The target is a Knr4/Smi1-like domain-containing protein from Microlunatus parietis. Its site is a partly helical surface where exposed nonpolar and aromatic side chains lie among acidic residues.

Target sequence: MLEVDAREPASELQIAEVESALGFQLPEAYRSWLKATNGAEVPQDTPVPGTEGNGLFSEFEPVERLPMVRAYEGSDVIPRDYVAVNIGDGGAVAIKVRGDDIGSVWWADFDQAELLGIADGSSQEIMRRLADNWDEFLALDFED

The starting design, a 64-residue minibinder with three helices: SKREDRKIVKSLFIELWDLKKKYGFSKEELREIKDKMIETLKELEVDVNLETFEKKADRIISLP

Modelled complex:
């Protein structure tokens, strides 16, 4: 289970305001986590499970930053059915918000996008499933 | 280092966002600050594509 250093919990109003700005609802397990934790700092360069050490992250963004994260670096290559919840090293953790398997958690591999010449969100090839939902993701083994 | 340069760039986007959302800066004020950020990135020789930085900053400024 991932141990986190919590931030100020998100209110229902903050989450709803962000959902309105994003144009979709956040999946329930992640939404509930935001009300408890609202992002977090984790050990620097925590390995993303299942990426063979190629994906690293040091934080999850608080809900109020999600629109900025979506506008920021790398988000152009993430398919529109996903929302990034951080920007790590070499990619981003993202949650599926449209289509099949809403609430599933993925790694968007920006290094692979560069290697393959992918410049927009037209390809699922850079997306690697990590877990079926946020709770299962947090329960993964993040130790290397 | 590239890692530290990426952290600098991320912190500038966070600052623009906070000025917009927490402090209520106007789009005009945010554009002026963006221009100063670009000047600073040039002076410090940060390894960043300045055209790409400006494009993404403008996206952030234009968000609701």

Every structure and outcome here is computed rather than measured, reflecting how a prediction model rates each variant's interface.

At the start, the binder's helix 1 offers basic residues to target Asp45, Glu59, Glu61 and Asp89, and bulky side chains to target Arg65, Pro67, Met68 and Tyr72. Helix 3 and the closing loop also meet the target, between Pro67 and Asp76. Substitutions always refer to the binder, and each mutant is built on the template, the best design so far.

## Mutant 1

Q: What do p.Arg6Ile, p.Lys56Arg and p.Leu63Lys do together?

A: Predicted binding is weaker, and no reliable complex emerges. In the template, binder Arg6 pairs with target Asp89, Lys56 lies against target Tyr72 and Glu73, and Leu63 covers target Pro67. Removing a salt bridge and charging a nonpolar contact could both contribute.

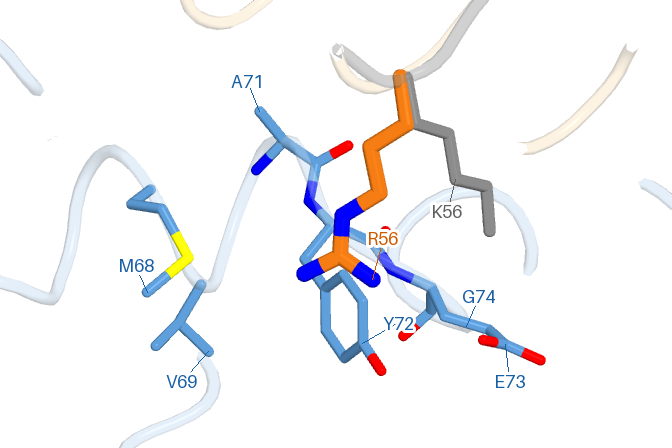
Binder p.Lys56Arg is overlaid on the template's pose near target Tyr72 and Glu73, with the old side chain gray, the new orange and target residues blue. Throughout, dashed lines are the polar contacts of just the one model drawn; the text follows the consensus of the predictions, so the two can differ.

## Mutant 2

Q: How do p.Ile14Gln in helix 1 and p.Leu63Met in the loop fare?

A: They score below the template. The binder's isoleucine and leucine rest on target Arg65 and Pro67 respectively. More flexible replacements may fit less snugly, but the mutant's placement is too uncertain to tell.

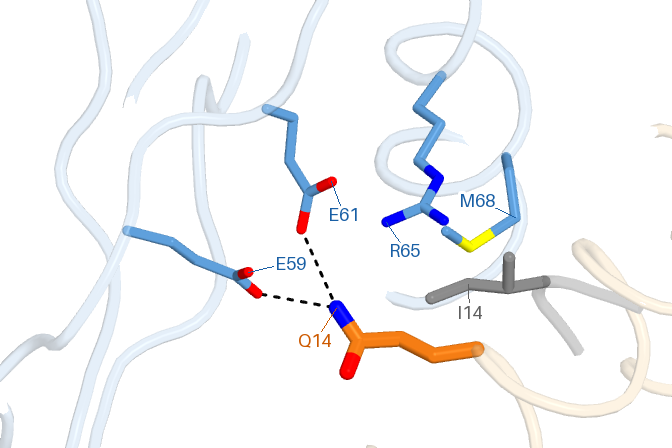
Binder p.Ile14Gln is shown beside target Arg65 and Met68.

## Mutant 3

Q: What follows from the smaller side chains of p.Lys10Gly, p.Ile14Ala and p.Leu63Val?

A: They are expected to reduce affinity, and the model cannot place the binder confidently. Glycine cannot keep Lys10's salt bridges to target Glu59 and Glu61 and may loosen helix 1. Alanine and valine offer less surface to target Arg65 and Pro67.

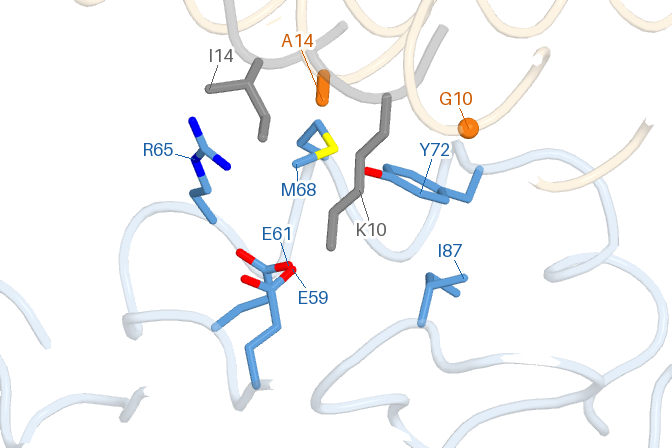
Binder p.Lys10Gly and p.Ile14Ala appear with target Glu59, Glu61 and Arg65.

## Mutant 4

Q: What about two tyrosines in helix 1, p.Arg6Tyr and p.Trp17Tyr?

A: Predicted binding is about the same, so the template stays. Binder Tyr6 trades the salt bridge to target Asp89 for packing against target Ile87 and a hydrogen bond to target Gly88's backbone. Binder Tyr17 keeps tryptophan's contacts with target Glu64 and Met68 but loses target Arg65 and Pro67. Gains and losses may cancel.

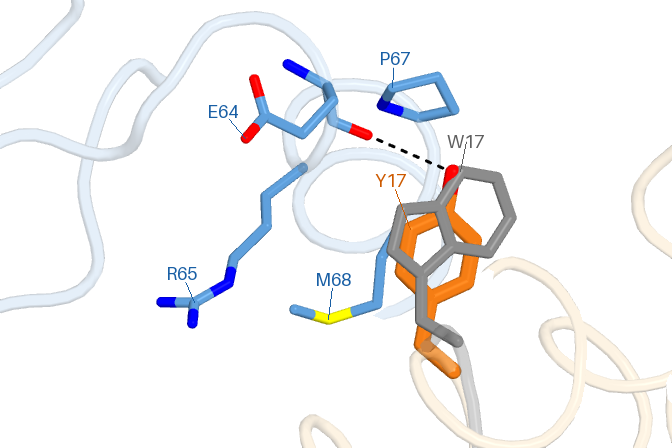
Binder p.Trp17Tyr faces target Glu64, Arg65, Pro67 and Met68.

## Mutant 5

Q: Do p.Arg6Asn, p.Lys10Arg and p.Leu63Phe help or hurt?

A: They are expected to hurt, and the binding geometry is uncertain. Binder position 10 stays positive, but asparagine cannot form Arg6's salt bridge to target Asp89, and phenylalanine may suit target Pro67 less well than leucine.

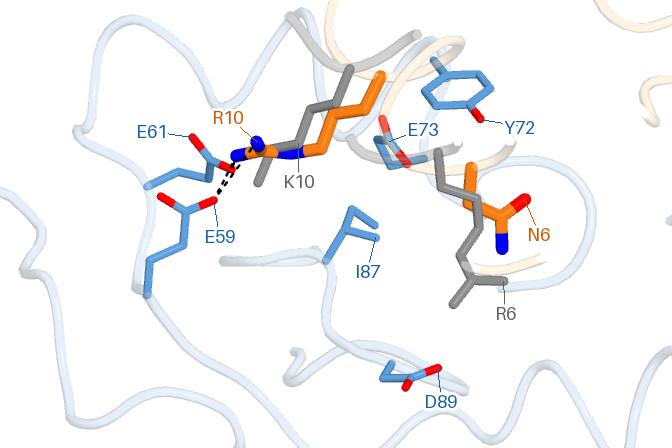
Binder p.Lys10Arg and p.Arg6Asn are drawn with target Glu59, Glu61 and Asp89.

## Mutant 6

Q: Where do p.Lys10Tyr, p.Ile14Val and p.Glu39Gln lead?

A: Predicted binding is much stronger, and this becomes the template. Binder Tyr10 replaces lysine's salt bridges with a hydrogen bond to target Glu61 and packing against target Met68, Tyr72 and Ile87. A ring with a polar tip plausibly suits this nonpolar patch with its acidic rim, though no substitution is tested alone.

Binder Val14 only grazes target Arg65 and Met68, and position 39 in helix 2 has no lasting contact. Elsewhere, binder Lys2 reaches target Glu114 and Arg3 bonds to the backbones of target Asn54 and Asp89, while the Arg3 and Arg6 bridges to target Asp45 and Asp89, respectively, disappear.

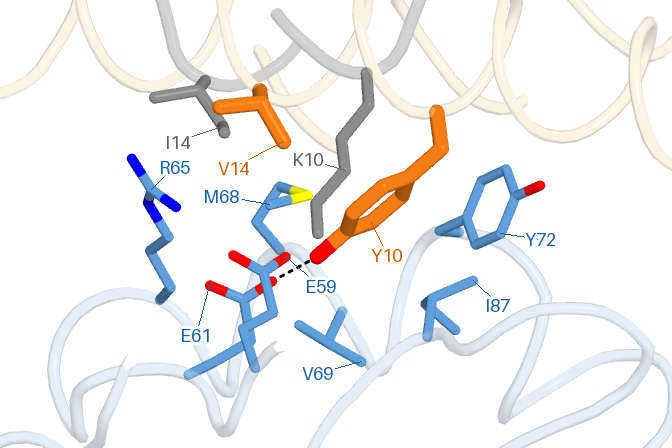
Binder p.Lys10Tyr and p.Ile14Val sit among target Glu61, Arg65, Met68, Tyr72 and Ile87.

## Mutant 7

Q: What comes of one substitution per helix, p.Phe13Met, p.Met37Phe and p.Thr52Lys?

A: The set is expected to enhance affinity and is carried forward. Binder Met13 lies on target Tyr72 as phenylalanine does, and binder Val9 now joins it, perhaps because a flexible chain leaves room. Binder Lys52 brings a complementary charge just within reach of target Asp76, while position 37 stays off the interface.

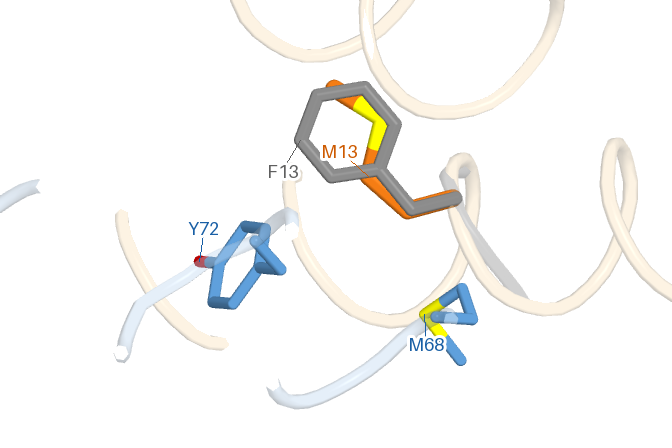
Binder p.Phe13Met is shown with target Met68 and Tyr72.

## Mutant 8

Q: How does the design respond to p.Lys7Arg, p.Glu29Gln and p.Lys55Arg?

A: It scores level with the template, which is retained. Either basic residue at binder position 7 pairs with target Asp89, and positions 29 and 55 make no steady contact before or after.

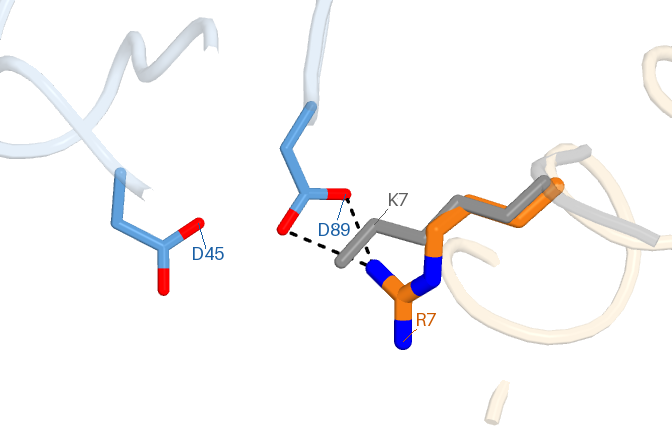
Binder p.Lys7Arg appears near target Asp45 and Asp89.

## Mutant 9

Q: What happens with p.Arg3Gln, p.Lys52Gly and p.Leu63Pro?

A: The mutant is far less likely to bind, by the model, and has no dependable pose. Glutamine lacks the charge that ties binder Arg3 to target Asp89 and Asp111. Glycine may also destabilize helix 3, and proline may distort the loop beside target Pro67.

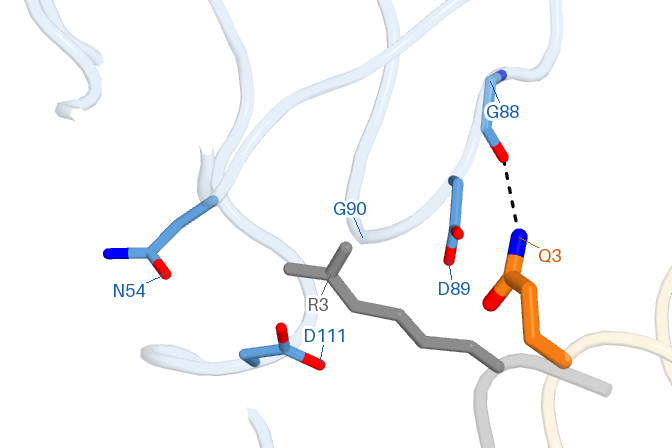
Binder p.Arg3Gln is drawn among target Asn54, Asp89, Gly90 and Asp111.

## Mutant 10

Q: And p.Met13Leu with p.Lys52Asn?

A: Predicted binding is weaker. Binder Leu13 still meets target Tyr72, and Asn52 still brushes target Asp76, which gains a salt bridge from binder Lys55. Binder Val9 loses its contact with target Tyr72, a possible cause, though such similar contacts explain little.

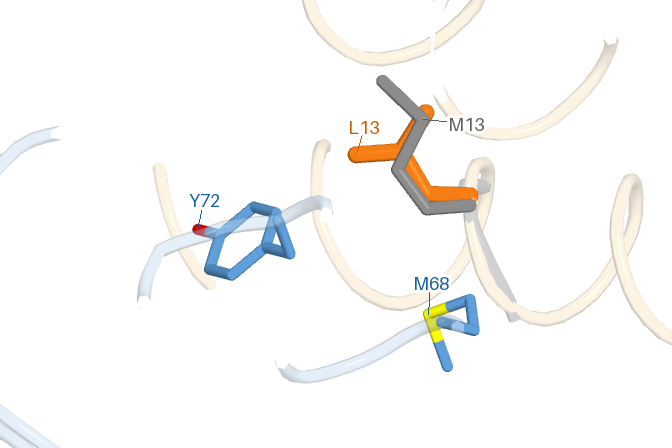
Binder p.Met13Leu lies beside target Met68 and Tyr72.

## Mutant 11

Q: What is the effect of p.Arg6Met and p.Trp17Leu in helix 1?

A: They are expected to reduce affinity sharply. In this template, binder Arg6 rests on target Phe110 and pairs with target Asp111 and Glu114; methionine merely skims target Tyr72. Binder Leu17 keeps target Arg65 and Met68 but loses target Pro67 and the hydrogen bond to target Glu64's backbone. Purely nonpolar replacements seem unable to do both jobs, packing and bonding.

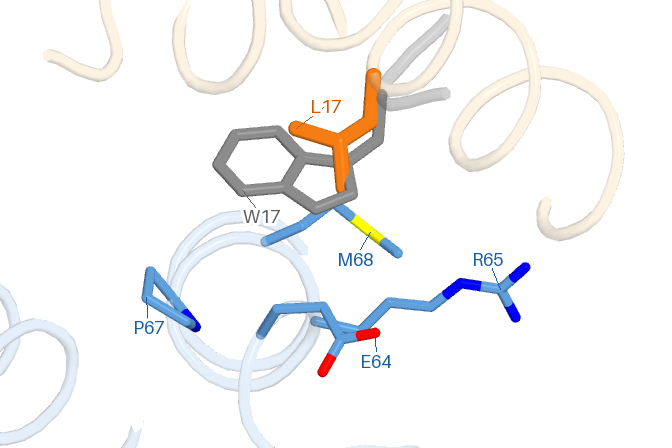
Binder p.Trp17Leu is shown against target Glu64, Arg65, Pro67 and Met68.

## Mutant 12

Q: How do p.Lys2Gln, p.Tyr10Asp and p.Lys52Tyr compare with the template?

A: They score far below it, with no trustworthy complex. Aspartate removes the ring from target Met68, Tyr72 and Ile87 and would put negative charge near target Glu61. Glutamine also forfeits binder Lys2's salt bridge to target Glu114.

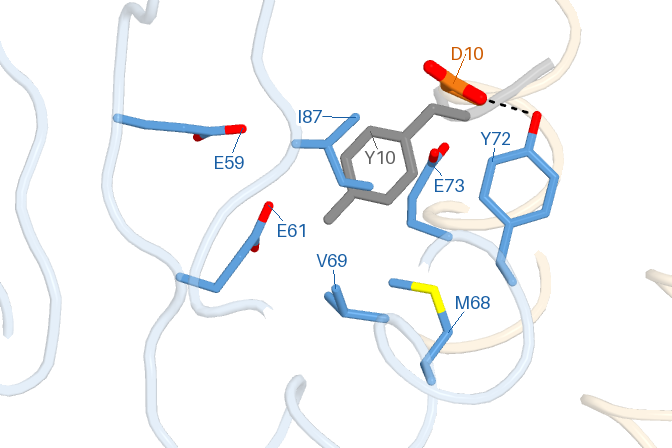
Binder p.Tyr10Asp appears with target Glu61, Met68, Tyr72 and Ile87.

## Mutant 13

Q: What do the aromatic substitutions p.Lys2Tyr, p.Tyr10Trp and p.Met13Phe bring?

A: They are expected to hurt. Binder Tyr2 gains contacts with target Phe110 and Asp111, Trp10 adds target Val69, and Phe13 stays on target Tyr72. However, position 10's hydrogen bond to target Glu61 goes, as do the salt bridges of binder Lys2 and Arg6 and the packing of binder Val9. The added surface apparently cannot repay those losses.

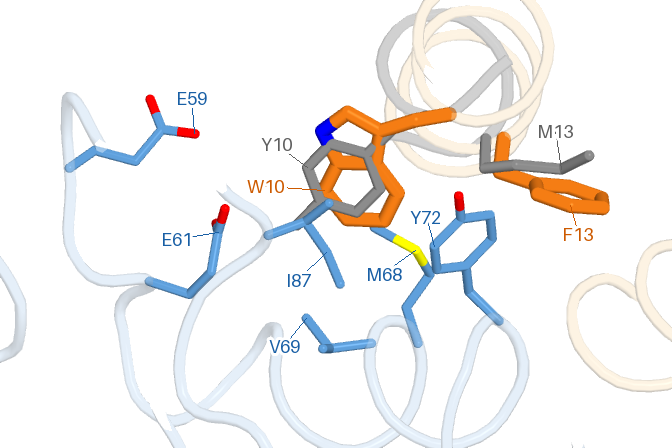
Binder p.Tyr10Trp and p.Met13Phe face target Glu61, Met68, Val69 and Tyr72.

## Mutant 14

Q: Which way do p.Arg3Glu, p.Arg6Tyr and p.Tyr10Glu move the design?

A: Predicted binding is much weaker, and the model finds no convincing arrangement. Both binder arginines that pair with target Asp111 are gone, and the new glutamates would face target Asp89 and Glu61, making repulsion a likely contributor.

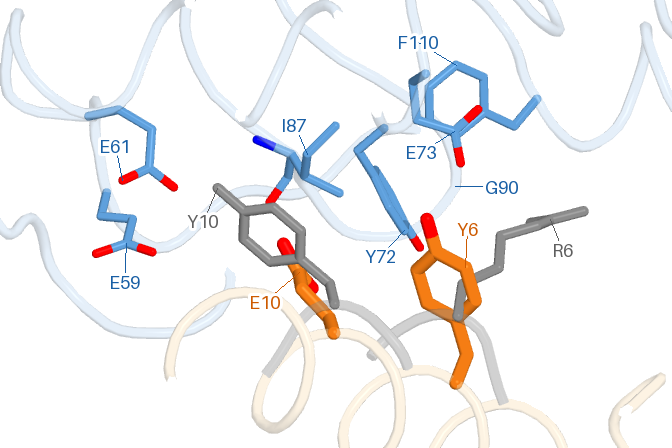
Binder p.Tyr10Glu and p.Arg6Tyr are overlaid on the template's pose near target Glu61, Tyr72 and Phe110.

## Mutant 15

Q: What results from p.Tyr10Arg, p.Arg59His and p.Leu63Ser?

A: By the model, binding is much less likely and the pose is unresolved. Arginine matches the charge of the acidic rim but may not replace tyrosine's packing. Binder Arg59's salt bridge to target Asp76 and Leu63's cover over target Pro67 are probably lost too.

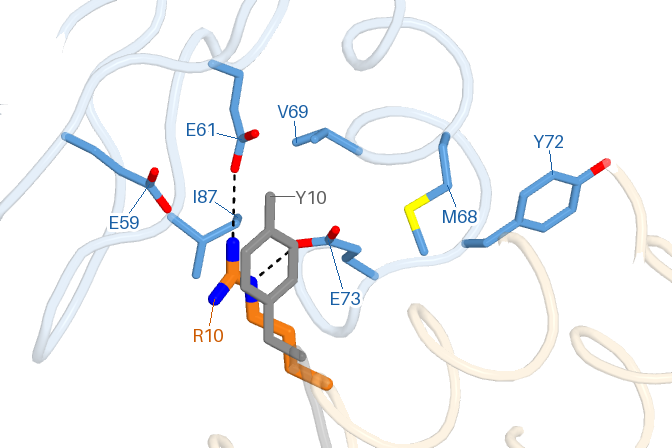
Binder p.Tyr10Arg is drawn with target Glu59, Glu61, Met68 and Tyr72.

## Mutant 16

Q: How do p.Lys55Arg and p.Arg59Ile in helix 3 fare?

A: They score far above the template and are carried forward. Binder Arg59's hydrogen bonds to target Ala71 and Ser75 and its bridge to target Asp76 give way to Ile59's light touch on target Ala71. Position 55 still has no steady contact. Binder Lys52 now pairs with target Asp76 and, like binder Lys56, lies against target Glu73. Helix 3 may settle better, but the contacts do not readily explain so large a gain.

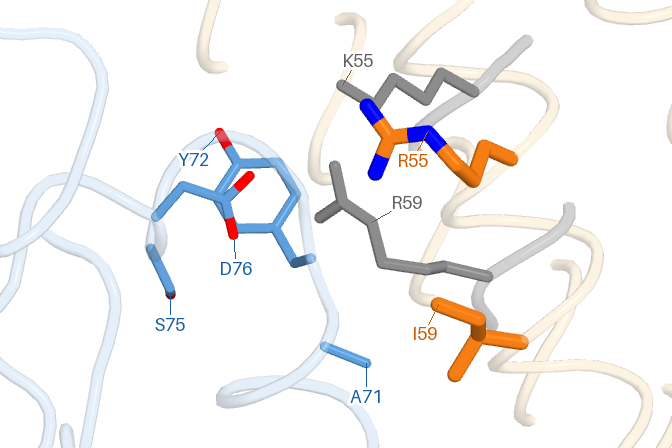
Binder p.Arg59Ile and p.Lys55Arg appear near target Ala71, Ser75 and Asp76.

## Mutant 17

Q: What about p.Lys2Ser, p.Tyr10Met and p.Ile60Ser?

A: A large drop in affinity is expected. Binder Met10 keeps tyrosine's packing partners but not its hydrogen bond to target Glu61. Binder Ser60 hardly reaches target Met68, whereas isoleucine covers both it and target Ala71. These losses seem to outweigh Ser2's new hydrogen bond to target Glu114.

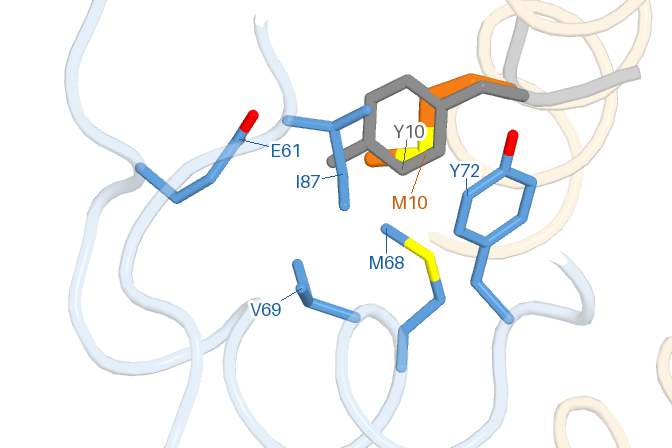
Binder p.Tyr10Met sits among target Glu61, Met68, Tyr72 and Ile87.

## Mutant 18

Q: Do p.Tyr10His, p.Val14Glu and p.Leu63Tyr help or hurt?

A: They are expected to hurt badly, leaving the binder's position in doubt. Histidine may fall short of target Glu61, glutamate puts charge where valine meets target Met68, and tyrosine may crowd target Pro67.

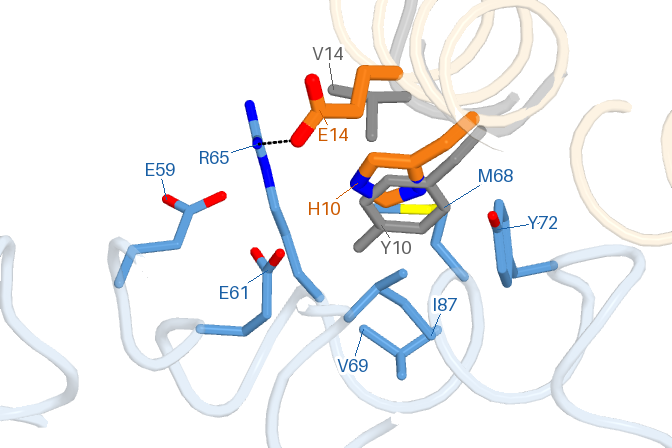
Binder p.Tyr10His and p.Val14Glu are shown with target Glu61, Arg65 and Met68.

## Mutant 19

Q: What follows from p.Met13Tyr, p.Glu32Lys and p.Ile33Leu?

A: Predicted binding is weaker. Binder Tyr13 keeps target Tyr72 and adds target Met68 and Glu73, hydrogen bonding to the latter, yet binder Val9 leaves target Tyr72. Positions 32 and 33 in helix 2 remain off the interface but could affect the fold, so the cause is unclear.

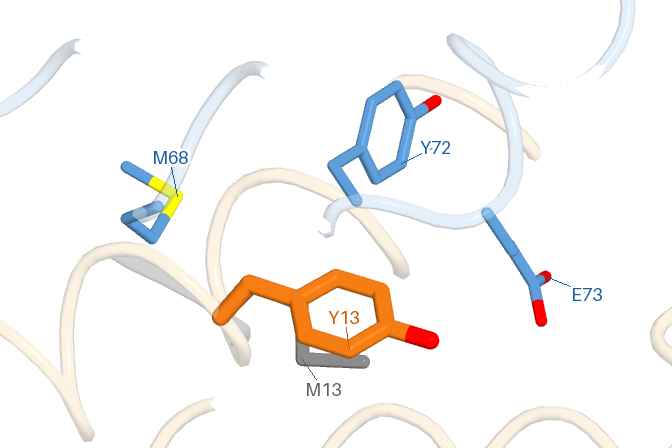
Binder p.Met13Tyr faces target Met68, Tyr72 and Glu73.

## What the target wants

The best design is mutant 16, with far stronger predicted binding than the start. It carries p.Lys10Tyr, p.Phe13Met, p.Ile14Val, p.Met37Phe, p.Glu39Gln, p.Thr52Lys, p.Lys55Arg and p.Arg59Ile.

Final sequence: SKREDRKIVYSLMVELWDLKKKYGFSKEELREIKDKFIQTLKELEVDVNLEKFERKADIIISLP

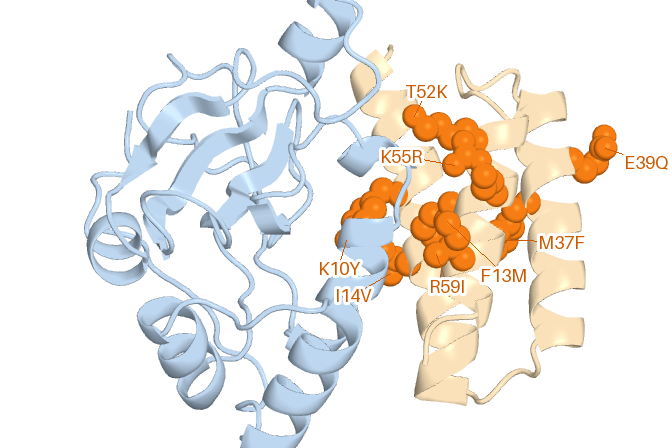
The whole final complex shows the target in pale blue and the binder in pale orange, with side chains that differ from the start as orange spheres.

Because substitutions always come in groups, preferences at single positions are inferences. The predictions favor a nonpolar center held by two aromatic residues that also hydrogen bond: binder Tyr10, on target Met68, Tyr72 and Ile87 with a bond to target Glu61, and binder Trp17, on target Arg65 and Met68 with a bond to target Glu64's backbone. Binder Val9, Met13, Val14, Ile60 and Leu63 complete the cover over target Pro67, Met68, Ala71 and Tyr72.

Around that center, they favor positive charge: binder Lys2, Arg3, Arg6 and Lys7 toward target Asp89, Asp111 and Glu114, and binder Lys52 and Lys56 toward target Glu73 and Asp76. At binder position 59, isoleucine, accompanied by Arg55, is preferred to a salt-bridging arginine.

The predictions disfavor sets that put acids at binder positions 3, 10 or 14, remove the basic side chains that face target Asp111 and Glu114, shrink Ile60, or replace Tyr10, Met13 or Leu63. Extra contacts alone do not ensure stronger predicted binding.